Interviewer: The site on this DUF3077 domain-containing protein from Pseudomonas is mostly helical and greasy, with scattered polar groups. How does a 91-residue minibinder cover it without stranding its own polar atoms?

The target sequence is: MSKTPDPPVTAANIMATPYMPNAMFRVNPQTDTESLLANACESLASASVMLCDFAGMLEGPHRNTLLGIAQVVMLGELAVNQALEHVARLPSP

The starting binder is: SKKRLRRVIIRVLQALLQLFEILESIEDEEDKAILLKIIDQIFDVIAELFQKLKSDDGSGDPLDEEIAALIREIKKKRAEVAAELYGEDES

A model of the two together, with the target as the first chain:
């Protein structure tokens, strides 16, 4: 019966929406899963950047190891993103 | 799949243990604190992700015991480092 019930999320909608901590955990369980995975991707991505920056600050034997670990974190972010893509393709209940 | 995500969680948690080894070799306490904050950000995300995986599948995957053990070890190391850096005991 319905065709396109919800308005699409756009840049204007995102910018107009007030930031509220934990709103995602309270609104919708299916949206909670997608939001958790998206937040995890962003947090792992930012952590790998911070770790690369930290490695660049250090002189000594650990720099290459820190960069290698940052790459492991980036591979983790990729795996979470693949899980997010899978969840995003599931039909809504 | 969800088993693949569990294996990635293990790799990231093992990498966090390597970060604690590096943290112990750093002399500058400000640098230690920066690294600890990065570790915390990664760990918090991974622990939350694992709890979500358990609630979706239920318990029973053999990898969940390995992940839980790694999480417990990382929590212990974090508390030890935090007490050293900040002079606080974990209760």

Designer: Mainly with two helices. The structures and binding changes here are all computed, not measured. Each step mutates the binder and is compared with the reference, the best design so far.

Interviewer: Take valine 8 to phenylalanine, leucine 19 to valine, glutamate 48 to leucine and leucine 49 to tyrosine. Do they affect binding at all?

Designer: Yes, predicted binding weakens sharply, and the binder has no reliable placement. Val8 originally sits against the target's Gly76 and Ala79, where a ring may not fit, while shortening Leu19 could pull it away from target Leu51 and Ile69.

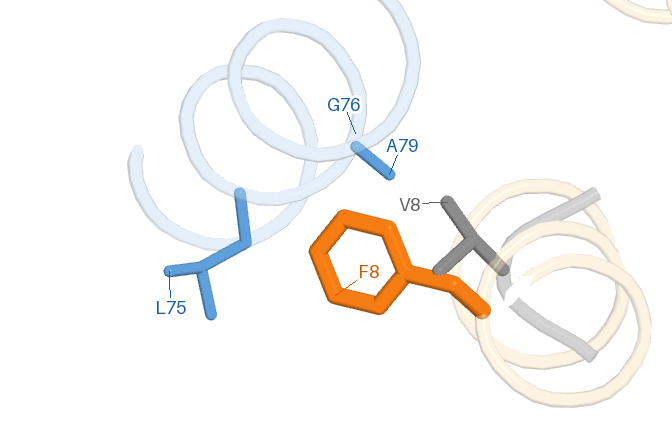
Valine 8 to phenylalanine near Gly76 and Ala79, with the old side chain gray, the new one orange and target residues blue. Only one of the repeated predictions is pictured each time, with dashes for its possible hydrogen bonds; only those that persist from model to model count as bonds in the text.

Interviewer: Suppose the reference acquires aspartate 31 to histidine, isoleucine 46 to valine and aspartate 56 to leucine. Which way does binding move?

Designer: Far upward, most likely, making this the reference. His31 keeps the contact with target Phe54 and adds Leu58; a ring plausibly suits that oily patch better than a carboxylate. Leu56 grazes target Thr33, Val46 makes no lasting contact, and the binder's Leu49 settles against target Ala40. The credit is shared.

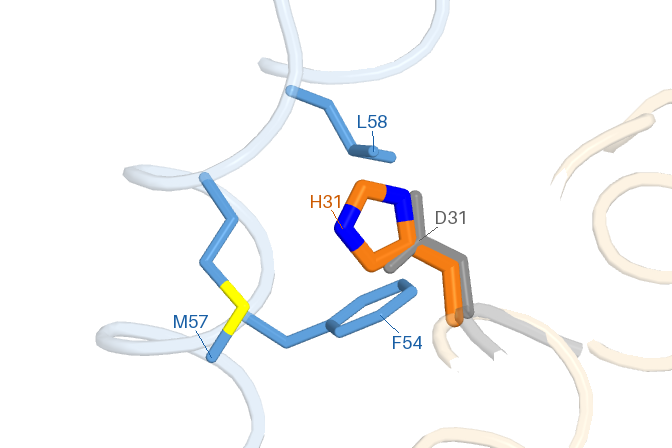
Aspartate 31 to histidine beside target Phe54, Met57 and Leu58.

Interviewer: Would you expect isoleucine 22 to leucine, glutamine 41 to serine and leucine 56 to methionine to loosen the hold?

Designer: Yes, considerably, in the prediction. Gln41 hydrogen-bonds to the target's Ser43 and Ser46, and serine seems too short to reach them. Leu22 keeps target His62 and Leu66 but loses Thr65, and Met56 leaves the surface.

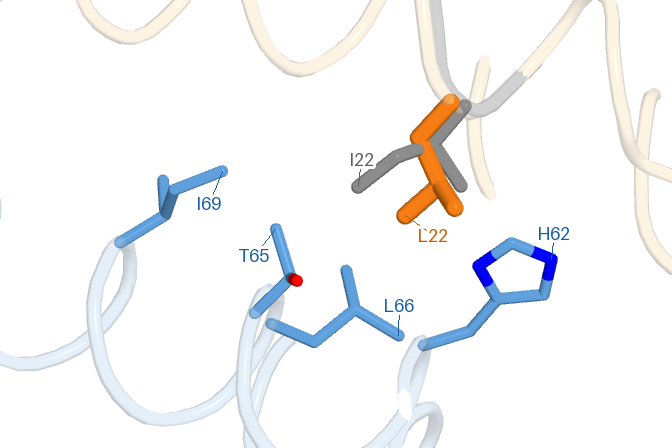
Isoleucine 22 to leucine among target His62, Thr65 and Leu66.

Interviewer: Do alanine 15 to leucine, isoleucine 38 to leucine and leucine 49 to valine do anything?

Designer: They greatly weaken modelled binding, leaving the arrangement uncertain. In the reference, Ala15 lies against target Val72, and Ile38 against Met50 and Leu51. Extra bulk or different branching might spoil those fits.

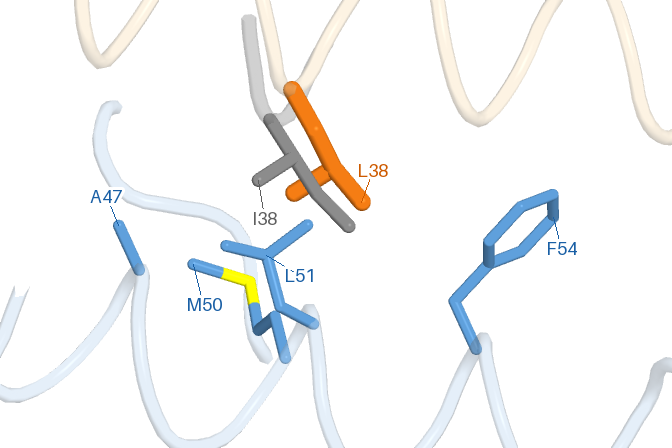
Isoleucine 38 to leucine near target Met50 and Leu51.

Interviewer: With leucine 5 to methionine, glutamine 18 to phenylalanine and glutamine 41 to methionine, where does binding go?

Designer: Downward, most likely. Met5 trades target Ala79 for Val80, and Phe18 adds Thr65 to its Ile69 contact. Met41 touches target Met50 but gives up the serine hydrogen bonds, which greasy contact may not repay.

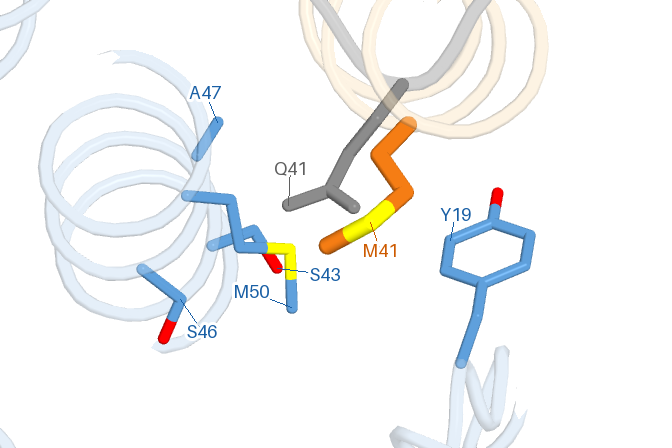
Glutamine 41 to methionine near target Ser43, Ser46 and Met50.

Interviewer: Would glutamine 41 to arginine, glutamate 48 to aspartate and leucine 49 to tyrosine loosen the grip?

Designer: Yes, the expected loss is large, and no dependable complex emerges. Tyrosine may be too big for Leu49's place by target Leu36 and Ala40, though Gln41's bonds and Glu48's contact with Leu36 are also at stake.

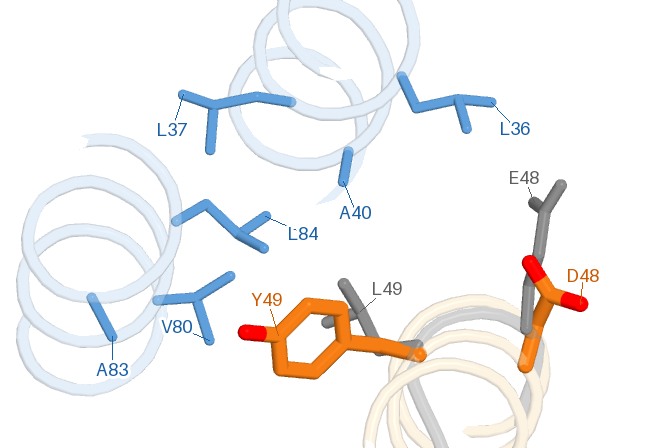
Leucine 49 to tyrosine and glutamate 48 to aspartate near target Leu36, Leu37 and Ala40.

Interviewer: Is there any effect from valine 45 to threonine, glutamate 48 to alanine, leucine 49 to valine and serine 55 to lysine?

Designer: Yes, they strengthen predicted binding, and this becomes the reference. Threonine, shaped much like valine, keeps target Ala40 and Leu44 while adding a hydrogen bond to Ser43. Val49 switches to target Leu37 and Val80, Ala48 only brushes Leu36, and Lys55 stays clear. The gain comes despite binder Lys52 losing its bond to Thr33.

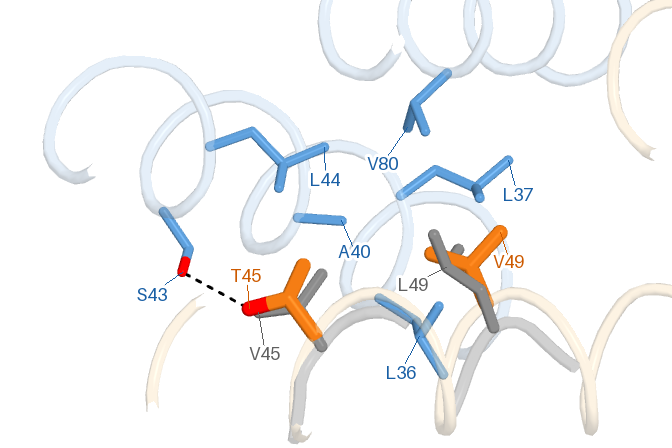
Valine 45 to threonine and leucine 49 to valine near target Leu37, Ser43 and Val80.

Interviewer: Imagine arginine 11 to leucine, glutamine 18 to histidine, serine 25 to lysine and isoleucine 38 to proline. Which direction?

Designer: Steeply downward, most likely. Lys25 loses serine's hydrogen bond to target His62, while positions 11 and 18 remain peripheral. Pro38 still meets target Met50 and Leu51 and adds Ala47, but proline lacks a backbone amide hydrogen and may distort the helix.

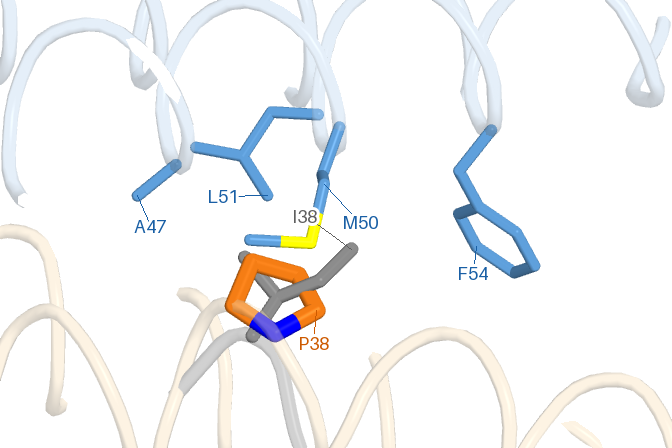
Isoleucine 38 to proline beside target Ala47, Met50 and Leu51.

Interviewer: Should isoleucine 26 to glutamine, glutamine 41 to phenylalanine and valine 46 to glycine loosen the hold?

Designer: Yes, the computed hold is far looser. Gln26 leaves target Phe54 for Leu58. Phe41 spreads over target Tyr19, Ser43, Ala47 and Met50, but the serine bonds disappear, including the one from binder Thr45. Glycine may also destabilize the helix.

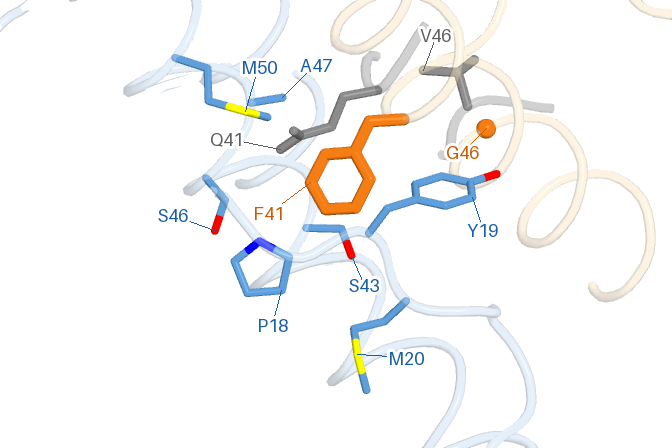
Glutamine 41 to phenylalanine and valine 46 to glycine, with target Tyr19, Ser43 and Met50.

Interviewer: Do isoleucine 34 to alanine, valine 49 to proline and lysine 52 to arginine change anything?

Designer: Predicted binding drops heavily, with no trustworthy docking. Alanine probably cannot replace Ile34 against target Phe54 and Met57, and proline could kink the helix where it meets target Leu37 and Val80.

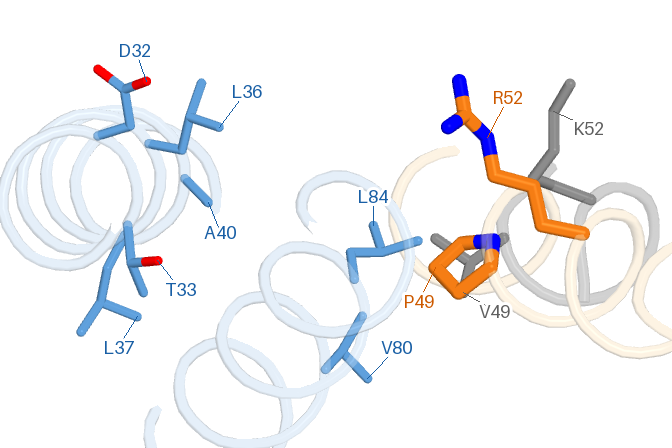
Valine 49 to proline and lysine 52 to arginine near target Thr33, Leu37 and Val80.

Interviewer: What if the reference takes valine 12 to methionine, alanine 15 to leucine, isoleucine 26 to valine and isoleucine 34 to valine?

Designer: Binding most likely falls a long way. Met12 moves from target Val72 to Leu44, Val73 and Gly76, while Leu15 keeps alanine's partners. Val26 loses target Phe54 and Val34 loses Met57. I suspect crowding in the middle and thinner coverage at the end.

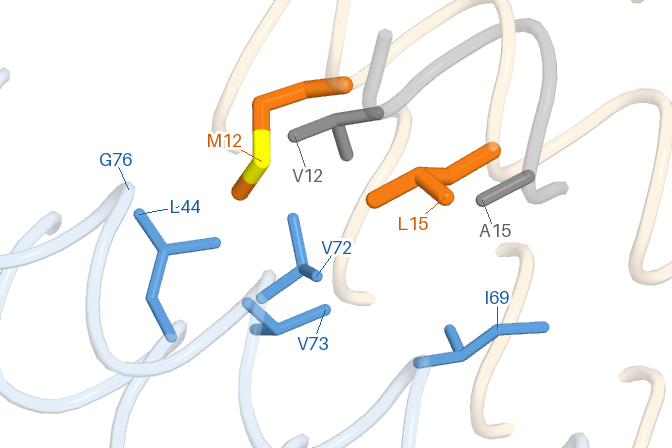
Valine 12 to methionine and alanine 15 to leucine near target Ile69, Val72 and Val73.

Interviewer: Would arginine 11 to proline, alanine 15 to serine, histidine 31 to glutamine and glycine 60 to aspartate slacken the grip?

Designer: No, the predicted grip is about the same, so the reference stays. Ser15 retains target Ile69 and Gln31 retains Phe54, though they lose Val72 and Leu58 respectively. Pro11 skims the target and Asp60 stays away. The contacts don't explain why a helical proline is tolerated here.

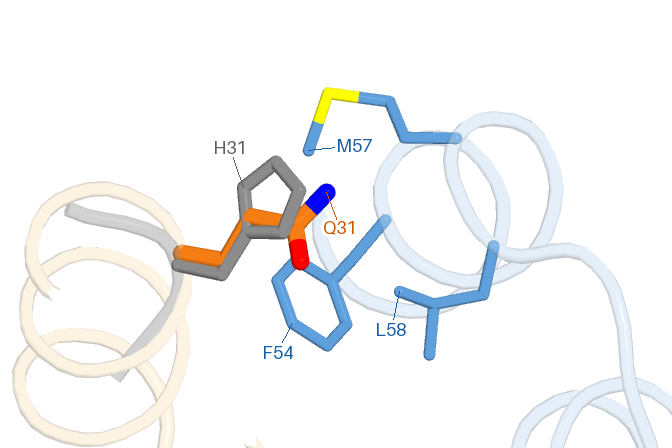
Histidine 31 to glutamine beside target Phe54 and Leu58.

Interviewer: Do arginine 4 to isoleucine, leucine 35 to tryptophan and lysine 52 to arginine matter?

Designer: Yes, they weaken modelled binding severely. Ile4 forfeits a hydrogen bond to target Gln82, while Arg52 gains one to Thr33. Trp35 adds target Leu51 and Leu66, but the binder's Ile26 and His31 both lose Phe54, suggesting that the big ring displaces its neighbors.

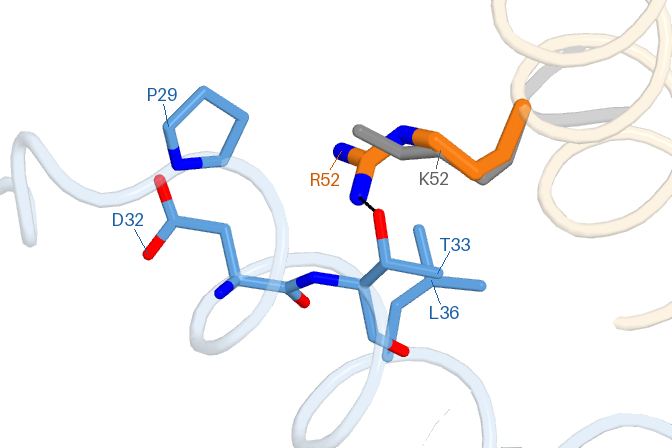
Lysine 52 to arginine near target Thr33 and Leu36.

Interviewer: Given arginine 4 to glutamine, glutamine 41 to tyrosine, alanine 48 to lysine and leucine 56 to isoleucine, which way does binding shift?

Designer: Downward, most likely. Tyr41 bonds to target Ser43 and lies against Ala47 and Met50, but loses Ser46, and binder Thr45 loses its bond too. Gln4 no longer bonds to target Gln82. Positions 48 and 56 remain marginal.

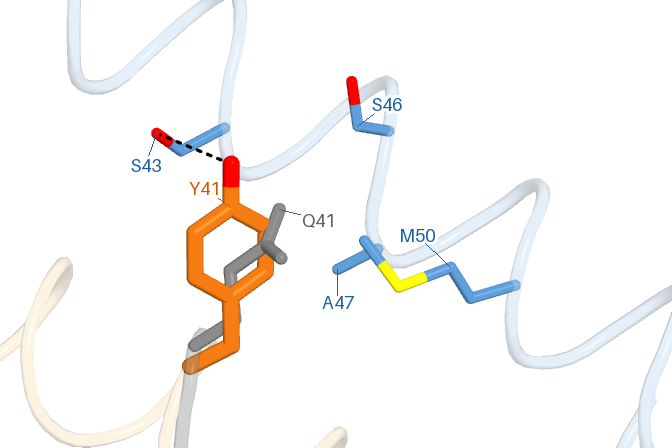
Glutamine 41 to tyrosine near target Ser43, Ser46 and Met50.

Interviewer: Would you expect a looser hold from arginine 4 to leucine, valine 12 to leucine and lysine 52 to threonine?

Designer: No, the computed hold is essentially unchanged, and the reference stands. Leu4 drops the bond to target Gln82 and Thr52 drops Leu36, while Leu12 adds Val73 and Gly76 to Val72. Gains and losses may cancel.

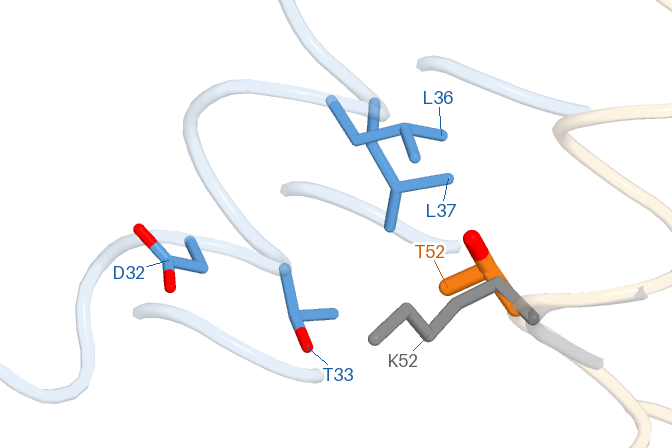
Lysine 52 to threonine beside target Thr33 and Leu36.

Interviewer: Does binding respond to leucine 5 to valine, valine 8 to isoleucine, arginine 11 to tyrosine and isoleucine 38 to serine?

Designer: Yes, it is predicted to be much weaker, and the binder shifts position. Val5 loses firm contact with target Ala79 and Val80, Ile8 loses Leu75, and Tyr11 only grazes Val72. Ser38 gives up target Met50, and a small hydroxyl seems poorly suited to that greasy spot.

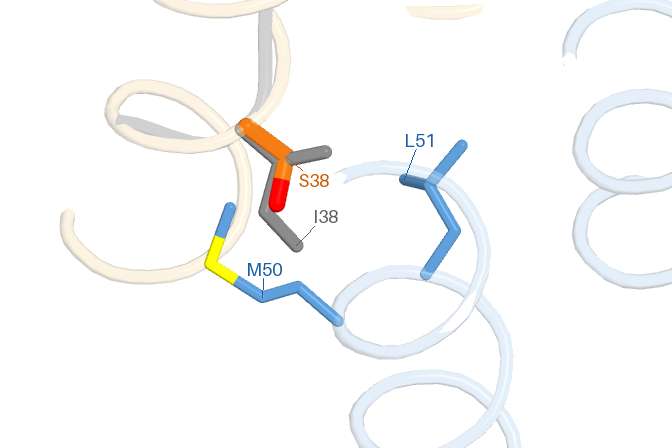
Isoleucine 38 to serine near target Met50 and Leu51, with the old binder overlaid on the new pose.

Interviewer: Say the reference gains lysine 2 to methionine, arginine 11 to alanine and lysine 52 to glutamate. Where does binding head?

Designer: Upward, most likely, and these mutations carry forward. Glu52 keeps target Thr33 and Leu36 and adds a hydrogen bond to Thr33, while binder Leu56 settles against that threonine. Met2 brushes target Ala83 and His86, and Ala11 stays peripheral. Arg52 makes a Thr33 bond in a losing design, so that bond alone guarantees nothing.

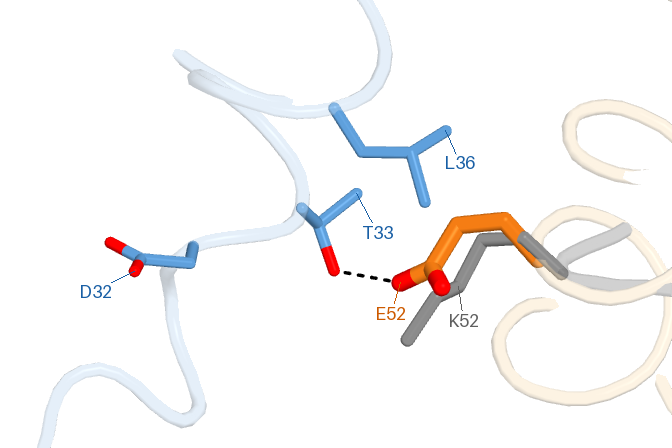
Lysine 52 to glutamate near target Thr33 and Leu36.

Interviewer: Would leucine 5 to methionine, valine 8 to isoleucine and isoleucine 42 to methionine loosen the hold?

Designer: Yes, it loosens in the prediction. Met5 exchanges target Ala79 for Ala83, and Ile8 keeps Ala79. Met42 leaves target Ala47 for Val73, and binder Val12 loses Val72. The longer chains may disturb a close fit.

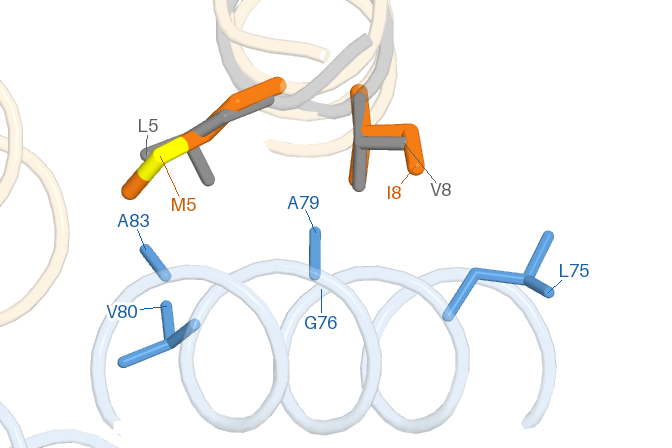
Leucine 5 to methionine and valine 8 to isoleucine near target Ala79, Val80 and Ala83.

Interviewer: Which design comes out best overall?

Designer: The one combining the second, seventh and seventeenth steps. Its interface is confidently modelled, and its predicted binding is far better than the starting binder's.

Its sequence is: SMKRLRRVIIAVLQALLQLFEILESIEDEEHKAILLKIIDQIFDTVAAVFQELKKLDGSGDPLDEEIAALIREIKKKRAEVAAELYGEDES

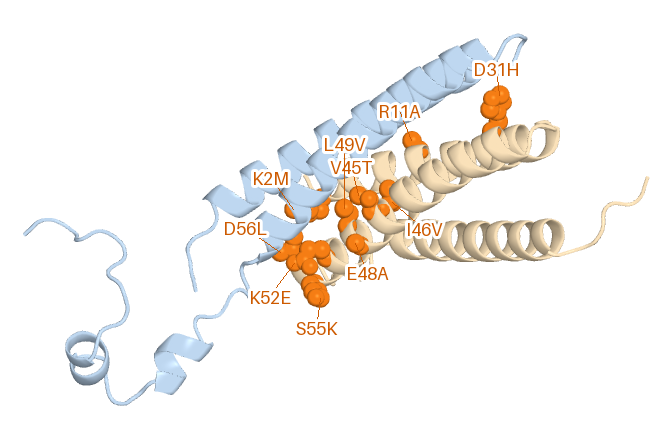
The final complex, target pale blue and binder pale orange, with side chains that differ from the start as orange spheres.

Interviewer: What does this target want from a binder?

Designer: The predictions favor closely fitted aliphatic side chains, though grouped mutations make individual preferences tentative. On the binder's first helix, Leu5, Val8, Val12, Ala15, Leu19 and Ile22 follow the target from Val80 to His62. The binder's Ile26, His31, Ile34 and Leu35 surround target Phe54, while Ile38, Ile42 and Val49 cover Met50, Ala47 and Leu37 respectively.

They also favor polar partners for the target's hydroxyls: binder Gln41 and Thr45 at the serines, and Glu52 at Thr33. Every replacement of Gln41 or Ile38 comes with weaker predicted binding. Avoid large rings at binder positions 8, 35 and 49, leucine at 15, prolines in the second helix, and shorter side chains around target Phe54.